The target is a DUF3617 family protein from Rhodanobacteraceae: MLVLSVPSCVLAASQGRLMKLTTTTTLHMQGMAMPQRVMSREVCTAPAGFDPRQLVSSRSGSDCKVSDYRQRSSTITFHVACTRPQKVSSDGTFRQLADSGFDGEMRTTTAVAGHDATLDTHYVGQHVGDCTYTPPKH

The starting binder is a nanobody: EVQLVESGGGLVQPGRSLTLSCAASGFTSDAYIMGWYRQAPGKQRELVAAIQDGAATNADSVKGRFTISRDNAKNSIYLQMNSLRPEDTALYYCAALDWNPFFLIYWGQGTQVTVSS

Structure prediction before any mutation:
């Protein structure tokens, strides 16, 4: 069988989606609502699309675990539980959008000095370019 | 490692003023909320004041009397306590709340404030 010399996988296989991630956060603690905070940063995501578990794996020094991860069509839902250094429970819902973007919500609950606290985070990801993607280890 | 070191506590008479300081180090992000908590004997630790991006929130019990401020260049926060009352007697803790992407709390070791005649 004659095979033309096929180039190996092009280095563009490591090409990721550069996303502008905008988060809007509201913290409620001891009957007080903290001022809403809006932040933006760039994040390089996998070429196949944003995996919101990337948000969990980026936290250093914690033992957070993802469970109940489900994808139905373009919607992803999951649960996160952490026990150290802080006991935290979160539920996330994310949607992949037709324009290579995404949006999502996470509600995080914890206790601070014995008082319940909740953190509601809204996420918007806009595809703004290309980046060199390195898959997460472990 | 994140470290928070409080200073400025002491014994003062009612009606007087005191300023607490908290120096923070070891943060790799400016996304956190800084705050002061206090714990009176036999009571739960409670939030007194917090500051994020220059916006302050105070507990009702200290509103109008206590002022939190932040110096980002020195990575420090302060609590100006005016018109002190015996009920303000407590161990005062500096706290940093890092909630991106998940909620973490860092505590100092505390500085004692005692208000008595």
């Amino acid at each position: 069988m004659l095979v033309l010399s096929v180039p190996s996988c092009v280095l563009a296989a490591s090409q990721g989606r550069l996303m502008k991630l905008t988060t809007t956060t509201t913290l409620h603690m001891q009957g007080m609502a903290m001022p809403q905070r809006v932040m933006s940063r760039e994040v390089c995501t996998a070429p196949a699309g944003f995996d919101p578990r990337q948000l969990v794996s980026s936290r250093s020094g914690s033992d957070c675990k993802v469970s109940d991860y489900r994808q139905r069509s373009s919607t992803i839902t999951f649960h996160v539980a952490c026990t150290r250094p802080q006991k935290v429970s979160s539920d996330g819902t994310f949607r992949q959008l037709a324009d290579s973007g995404f949006d999502g919500e996470m509600r995080t609950t914890t206790a601070v000095a014995g008082h319940d606290a909740t953190l509601d985070t809204h996420y918007v990801g806009q595809h703004v370019g290309d980046c060199t993607y390195t898959p997460p280890k472990h | 490692e994140v470290q928070l070191v409080e200073s400025g506590g002491g014994l003062v008479q009612p009606g007087r003023s005191l300023t607490l300081s908290c120096a923070a180090s070891g943060f790799t992000s400016d996304a956190y909320i800084m705050g002061w908590y206090r714990q009176a004997p036999g009571k739960q630790r409670e939030l007194v004041a917090a500051i994020q991006d220059g916006a302050a929130t105070n507990a009702d019990s200290v509103k109008g009397r206590f002022t939190i401020s932040r110096d980002n260049a020195k990575n420090s926060i302060y609590l100006q306590m005016n018109s002190l009352r015996p009920e303000d007697t407590a161990l005062y803790y500096c706290a940093a709340l890092d909630w991106n992407p998940f909620f973490l709390i860092y505590w100092g070791q505390g500085t004692q404030v005692t208000v008595s005649s």

Numbering runs sequentially along each chain, without an antibody scheme. All structures and effects on binding here are computed predictions, not measurements.

The site is a largely hydrophobic stretch of strands bordered by loops. The binder's CDR3 lays aromatic side chains across it, reaching target V56, V80, M106, L27 and L119. CDR2 covers target M32 and M34 and forms a salt bridge with R37, while the framework meets target V112, A113 and H115. Each mutant is built on the best design so far, the template.

## Mutant 1

We change L to I at position 97, F to L at 102, F to I at 103 and L to R at 104. The originals touch target M29, V80, L27 and P85, respectively. The call is that predicted binding is flat. I97 keeps target M29, L102 shifts to C82, P85 and V88, and I103 gains a backbone hydrogen bond to Q86, which R104 only grazes. Gains may offset losses.

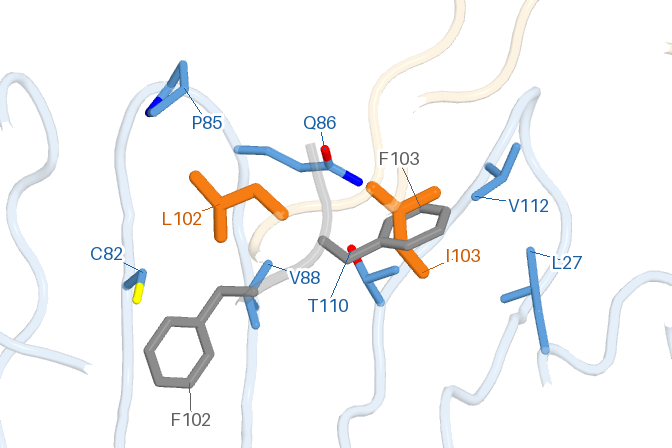
F to L at 102 and F to I at 103, old side chains gray and new orange, with target L27, P85 and V112 in blue. Here and below, any dashes link polar atoms that lie close in one sampled model; the text counts only contacts that most of the models share.

## Mutant 2

F to T at position 103 removes a ring lying against target L27, T110 and V112. This produces essentially unaltered binding in the prediction. Threonine only skims the surface, so the ring seems dispensable in this template.

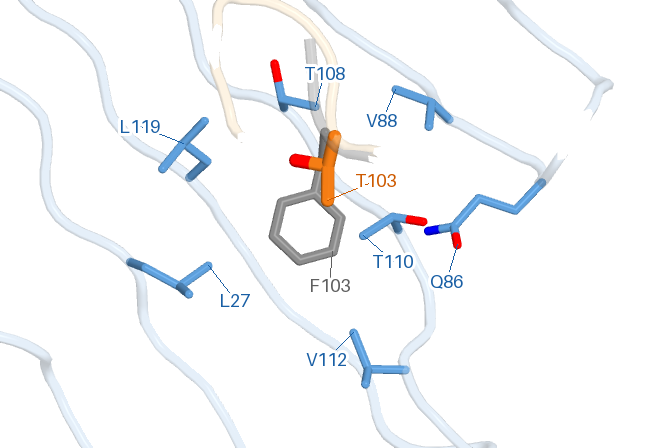
F to T at 103, with target L27, T110 and V112.

## Mutant 3

F to L at position 102 replaces the ring contacting target V56, V80 and M106. The predicted outcome is a binder on par with the template. Leucine touches target C64 instead and loses a backbone hydrogen bond to R59, suggesting that this position has alternative resting places.

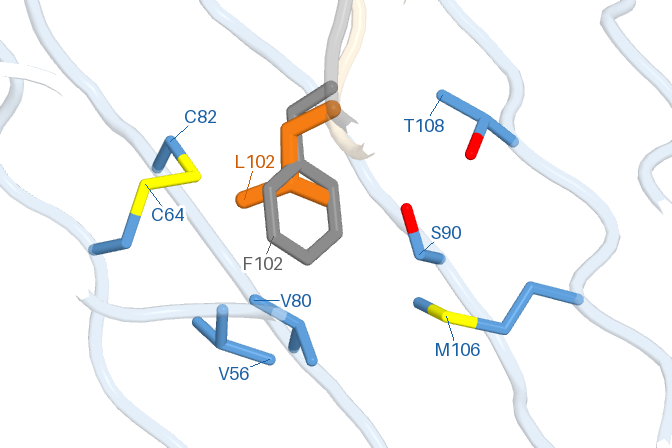
F to L at 102, with target V56, C64 and V80.

## Mutant 4

Next come A to W at position 31, D to E at 53 and F to W at 102. A31 and D53 engage target R37, and F102 sits against V80. Set against the template, this is modelled as an equivalent binder. W31 touches target R37, E53 preserves the salt bridge, and W102 adds C64 and S90 to the old patch. The extra bulk apparently fits without helping.

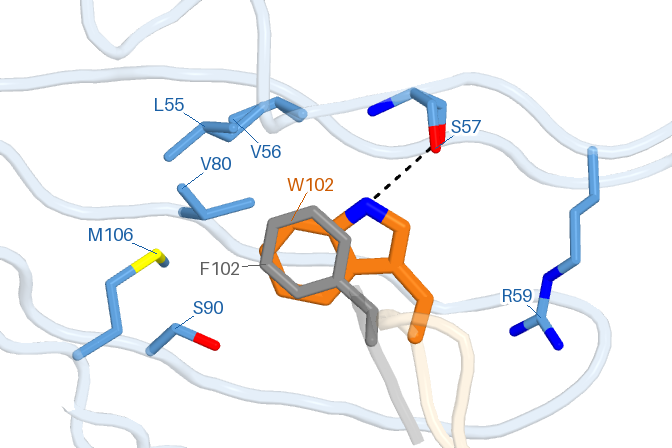
F to W at 102, with target V56, V80 and M106.

## Mutant 5

W to T at position 99 removes an indole spanning target T25, R37 and L119. The mutant is expected to bind more tightly, and becomes the template. Threonine keeps only target L119, so added contact cannot explain the gain. Perhaps the indole hinders the seating of the loop.

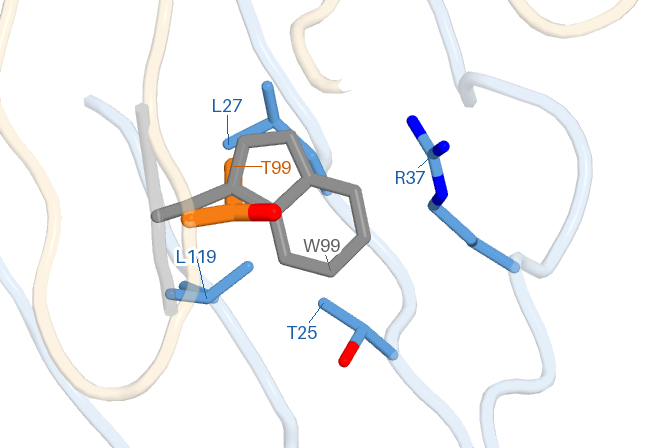
W to T at 99, with target T25, R37 and L119.

## Mutant 6

We try N to Y at position 100, P to M at 101 and F to V at 103. N100 and P101 lie by target R59, while F103 covers L27, Q86, T110 and V112. Here the call is that predicted binding is down. Y100 hydrogen-bonds to target R41 and M101 reaches L55 and V56, but V103 holds only L119. Losing the ring's coverage or proline's rigidity may outweigh the additions.

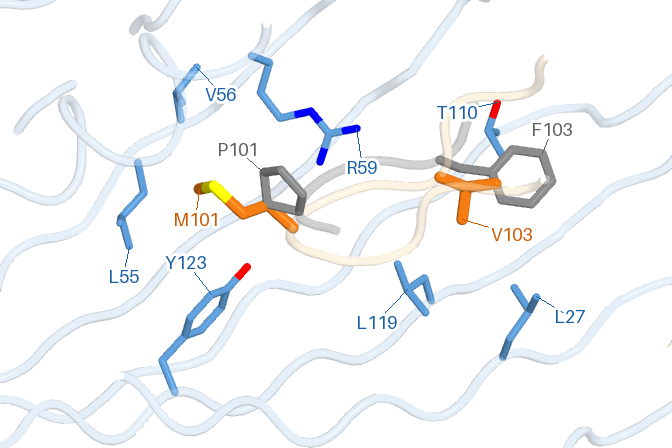
F to V at 103 and P to M at 101, with target L27, L55 and L119.

## Mutant 7

This combines A to L at position 31, N to S at 100, P to G at 101 and F to L at 103. A31 meets target R37, N100 and P101 border R59, and F103 touches L27. The combination leaves computed binding about unaltered. S100 hydrogen-bonds to target R59 and L103 retains L27 and T110, possibly compensating for lost framework bonds to target Q30 and H115.

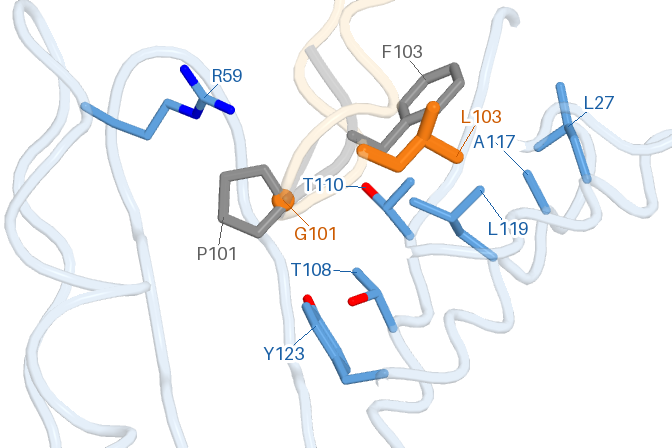
F to L at 103 and P to G at 101, with target L27, R59 and T110.

## Mutant 8

L to A at position 104 trims a side chain resting on target P85. The prediction puts it level with the template. Alanine hardly reaches the target, so the leucine contact probably contributes little.

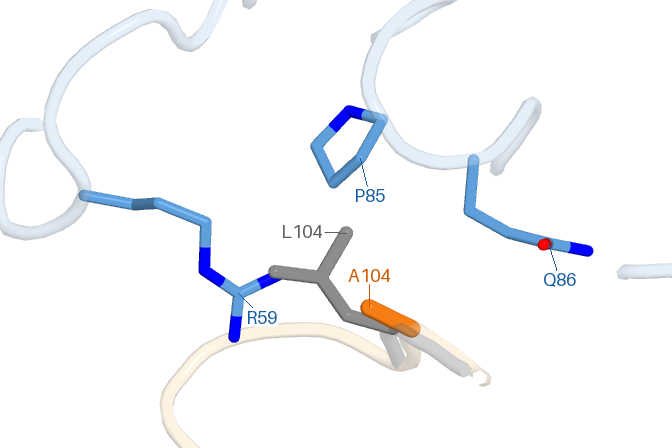
L to A at 104, with target R59, P85 and Q86.

## Mutant 9

The replacements are I to L at position 33, P to L at 101 and F to M at 102, whose originals touch target L27, R59 and the V56 patch, respectively. Beside the template, this is predicted to be a comparable binder. L33 meets target M34, and M102 moves to S57, S62 and C64. L101 takes over target V56 and M106, perhaps standing in for the missing ring.

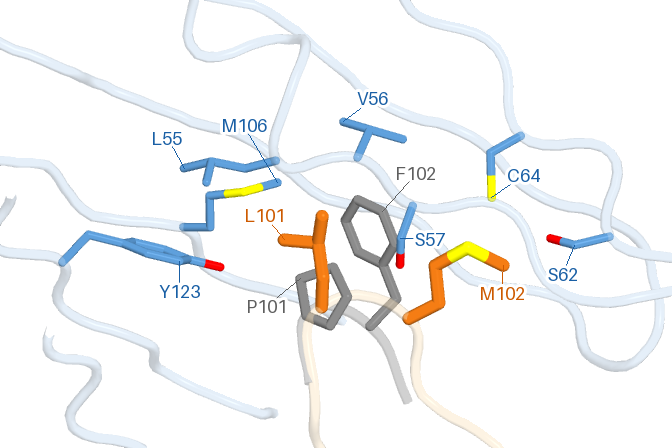
F to M at 102 and P to L at 101, with target V56, C64 and M106.

## Mutant 10

I to V at position 105 shortens a residue that only brushes target Q86 and V112. The mutant is expected to bind much as the template does. Valine settles against target V112, apparently too small a change to matter alone.

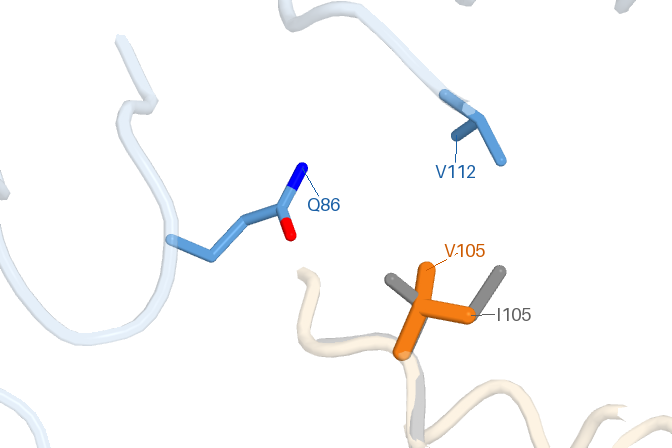
I to V at 105, with target Q86 and V112.

## Mutant 11

Here we have A to L at position 31, Y to W at 32, P to G at 101 and F to L at 102. The first two originals adjoin target R37, P101 touches R59, and F102 covers V56 and V80. Predicted binding goes down. W32 spreads over target T25, L27, R37 and L119, but L31 and G101 lack stable contacts, and framework bonds to target Q30 and H115 disappear. An indole roughly where binder W99 used to sit may displace the nanobody, though it is not tested alone.

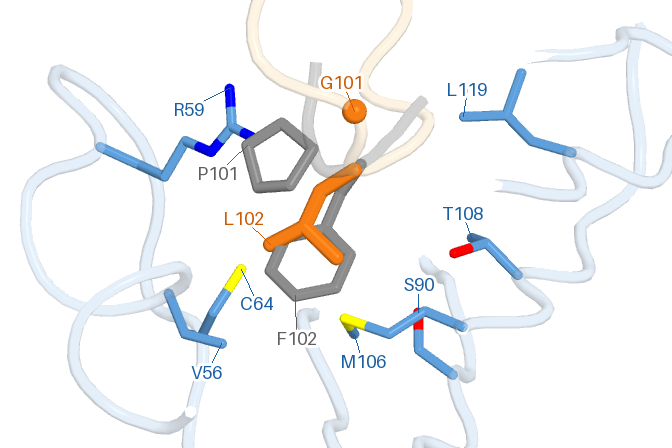
F to L at 102 and P to G at 101, with target V56, R59 and C64.

## Mutant 12

We combine F to L at position 103, L to A at 104 and I to V at 105, a stretch running over target L27, P85, Q86 and V112. This produces tighter predicted binding and becomes the template. L103 keeps target L27 and T110, V105 touches V112 and bonds through its backbone to Q86, and binder F102 gains C82 and T108. The replacements at 104 and 105 are neutral alone, so the smaller side chains may work together to seat the loop.

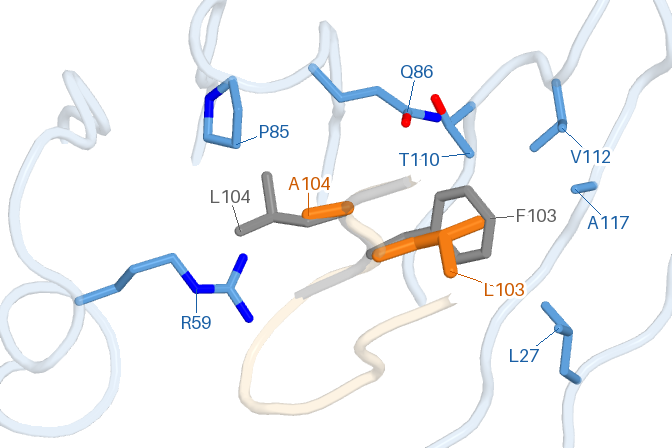
F to L at 103 and L to A at 104, with target L27, P85 and Q86.

## Mutant 13

A to L at position 31 enlarges a residue whose backbone bonds to target R37. The computed outcome is on par with the template. That bond survives, and presumably depends little on the side chain.

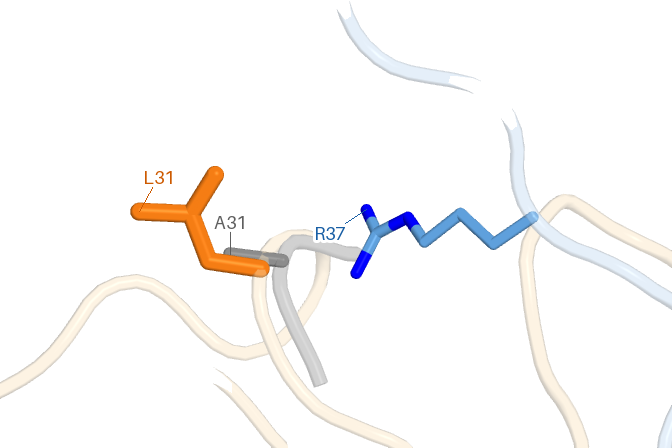
A to L at 31, with target R37.

## Mutant 14

L to S at position 103 replaces the side chain touching target L27 and T110. Set against the template, this is a weaker binder in the prediction. Serine makes a main-chain hydrogen bond with target Q86, while binder F102 moves into the vacated patch, abandoning target V56 and R59. Since threonine is tolerated in the starting design, the cost may lie in this rearrangement more than in polarity itself.

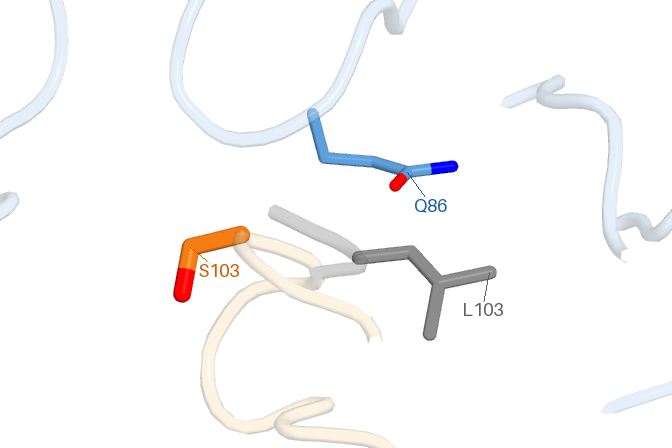
L to S at 103 beside target Q86, with the old binder superimposed on the new pose.

## Mutant 15

We change D to N at position 53, L to A at 97 and P to N at 101. D53 pairs with target R37, L97 touches M29, and P101 lies loosely near R59. The mutant is expected to bind less tightly than the template. Neutral N53 loses the salt bridge, A97 falls short of target M29, and N101 finds no firm partner. Either loss could explain the drop.

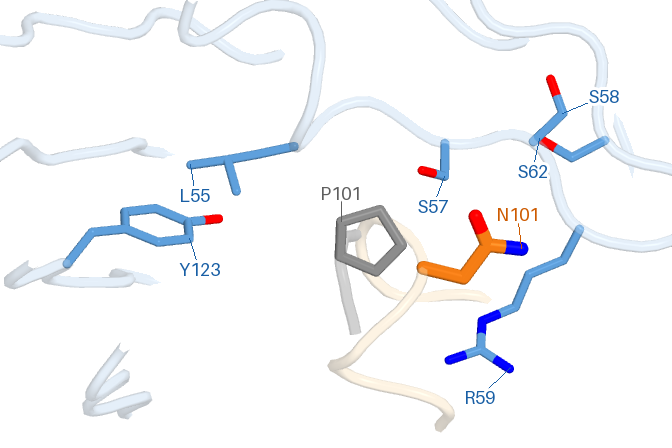
P to N at 101, with target S57, R59 and S62.

## Mutant 16

This carries N to Y at position 58, L to I at 97, N to S at 100 and F to L at 102. N58 grazes target M32, L97 touches M29, N100 bonds to R59, and F102 covers the patch around V80. The call is that predicted binding is up, making this the template. I97 retains target M29, L102 lies along V80, C82 and V88 to S90, and binder A104 and Y106 gain target P85. Y58 and S100 make only glancing contact. The loop may fit better, but no single replacement can take the credit.

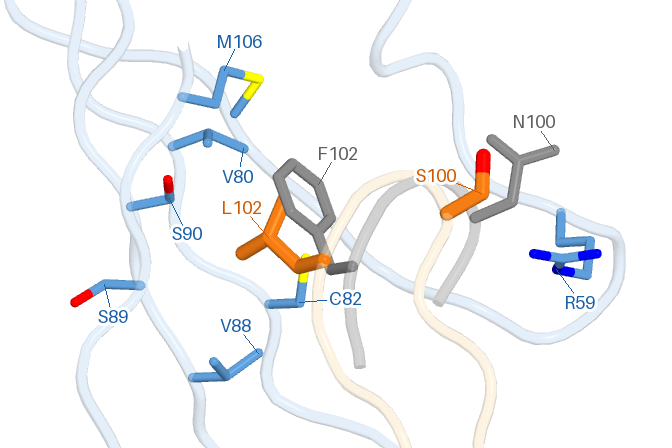
F to L at 102 and N to S at 100, with target R59, V80 and V88.

## Mutant 17

T to W at position 99 restores the indole where threonine touches target L119. This produces far weaker predicted binding. Tryptophan regains target T25 and R37, but binder D30 loses its backbone bond to R37, and L102 leaves target V80 and V88. As mutant 5 suggests, bulk here probably unseats other parts of the interface.

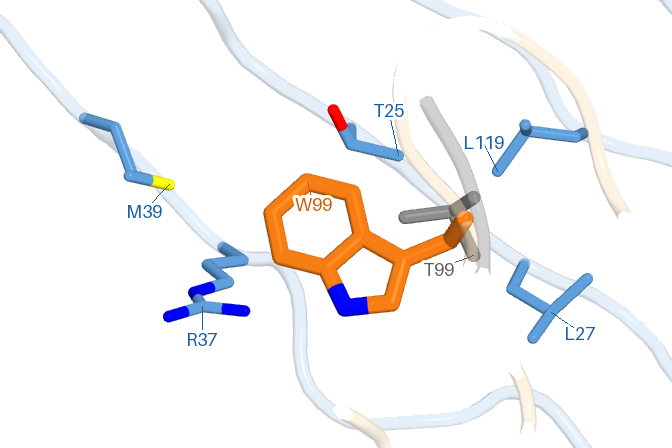
T to W at 99, with target T25, R37 and L119.

## The resulting design

Mutant 16 is the best overall, with predicted binding far better than at the start. It accumulates Y58, I97, T99, S100, L102, L103, A104 and V105: EVQLVESGGGLVQPGRSLTLSCAASGFTSDAYIMGWYRQAPGKQRELVAAIQDGAATYADSVKGRFTISRDNAKNSIYLQMNSLRPEDTALYYCAAIDTSPLLAVYWGQGTQVTVSS

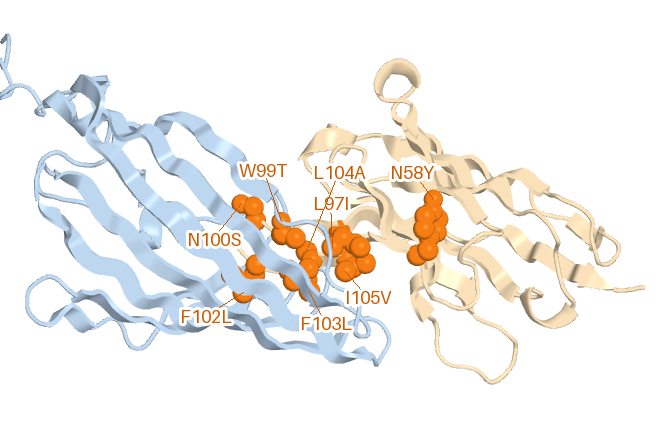
The final complex, target pale blue and binder pale orange, with changed side chains as orange spheres.

The predictions favor a hydrophobic CDR3 with moderately sized side chains. The clearest preference is for a small residue such as threonine at binder position 99. Leucine suits 103 against target L27, and also 102 against V80 and V88, although 102 tolerates several hydrophobic residues. Leucine or isoleucine at 97 covers target M29, alanine suffices at 104, and valine at 105 fits against target V112.

Around that core, the favored designs keep an acidic residue at 53 facing target R37, along with framework backbone bonds to target Q30 and H115. The predictions argue against tryptophan at 99, serine at 103, and giving up the salt bridge and the M29 contact together. On this surface, a side chain that touches more does not necessarily improve predicted binding.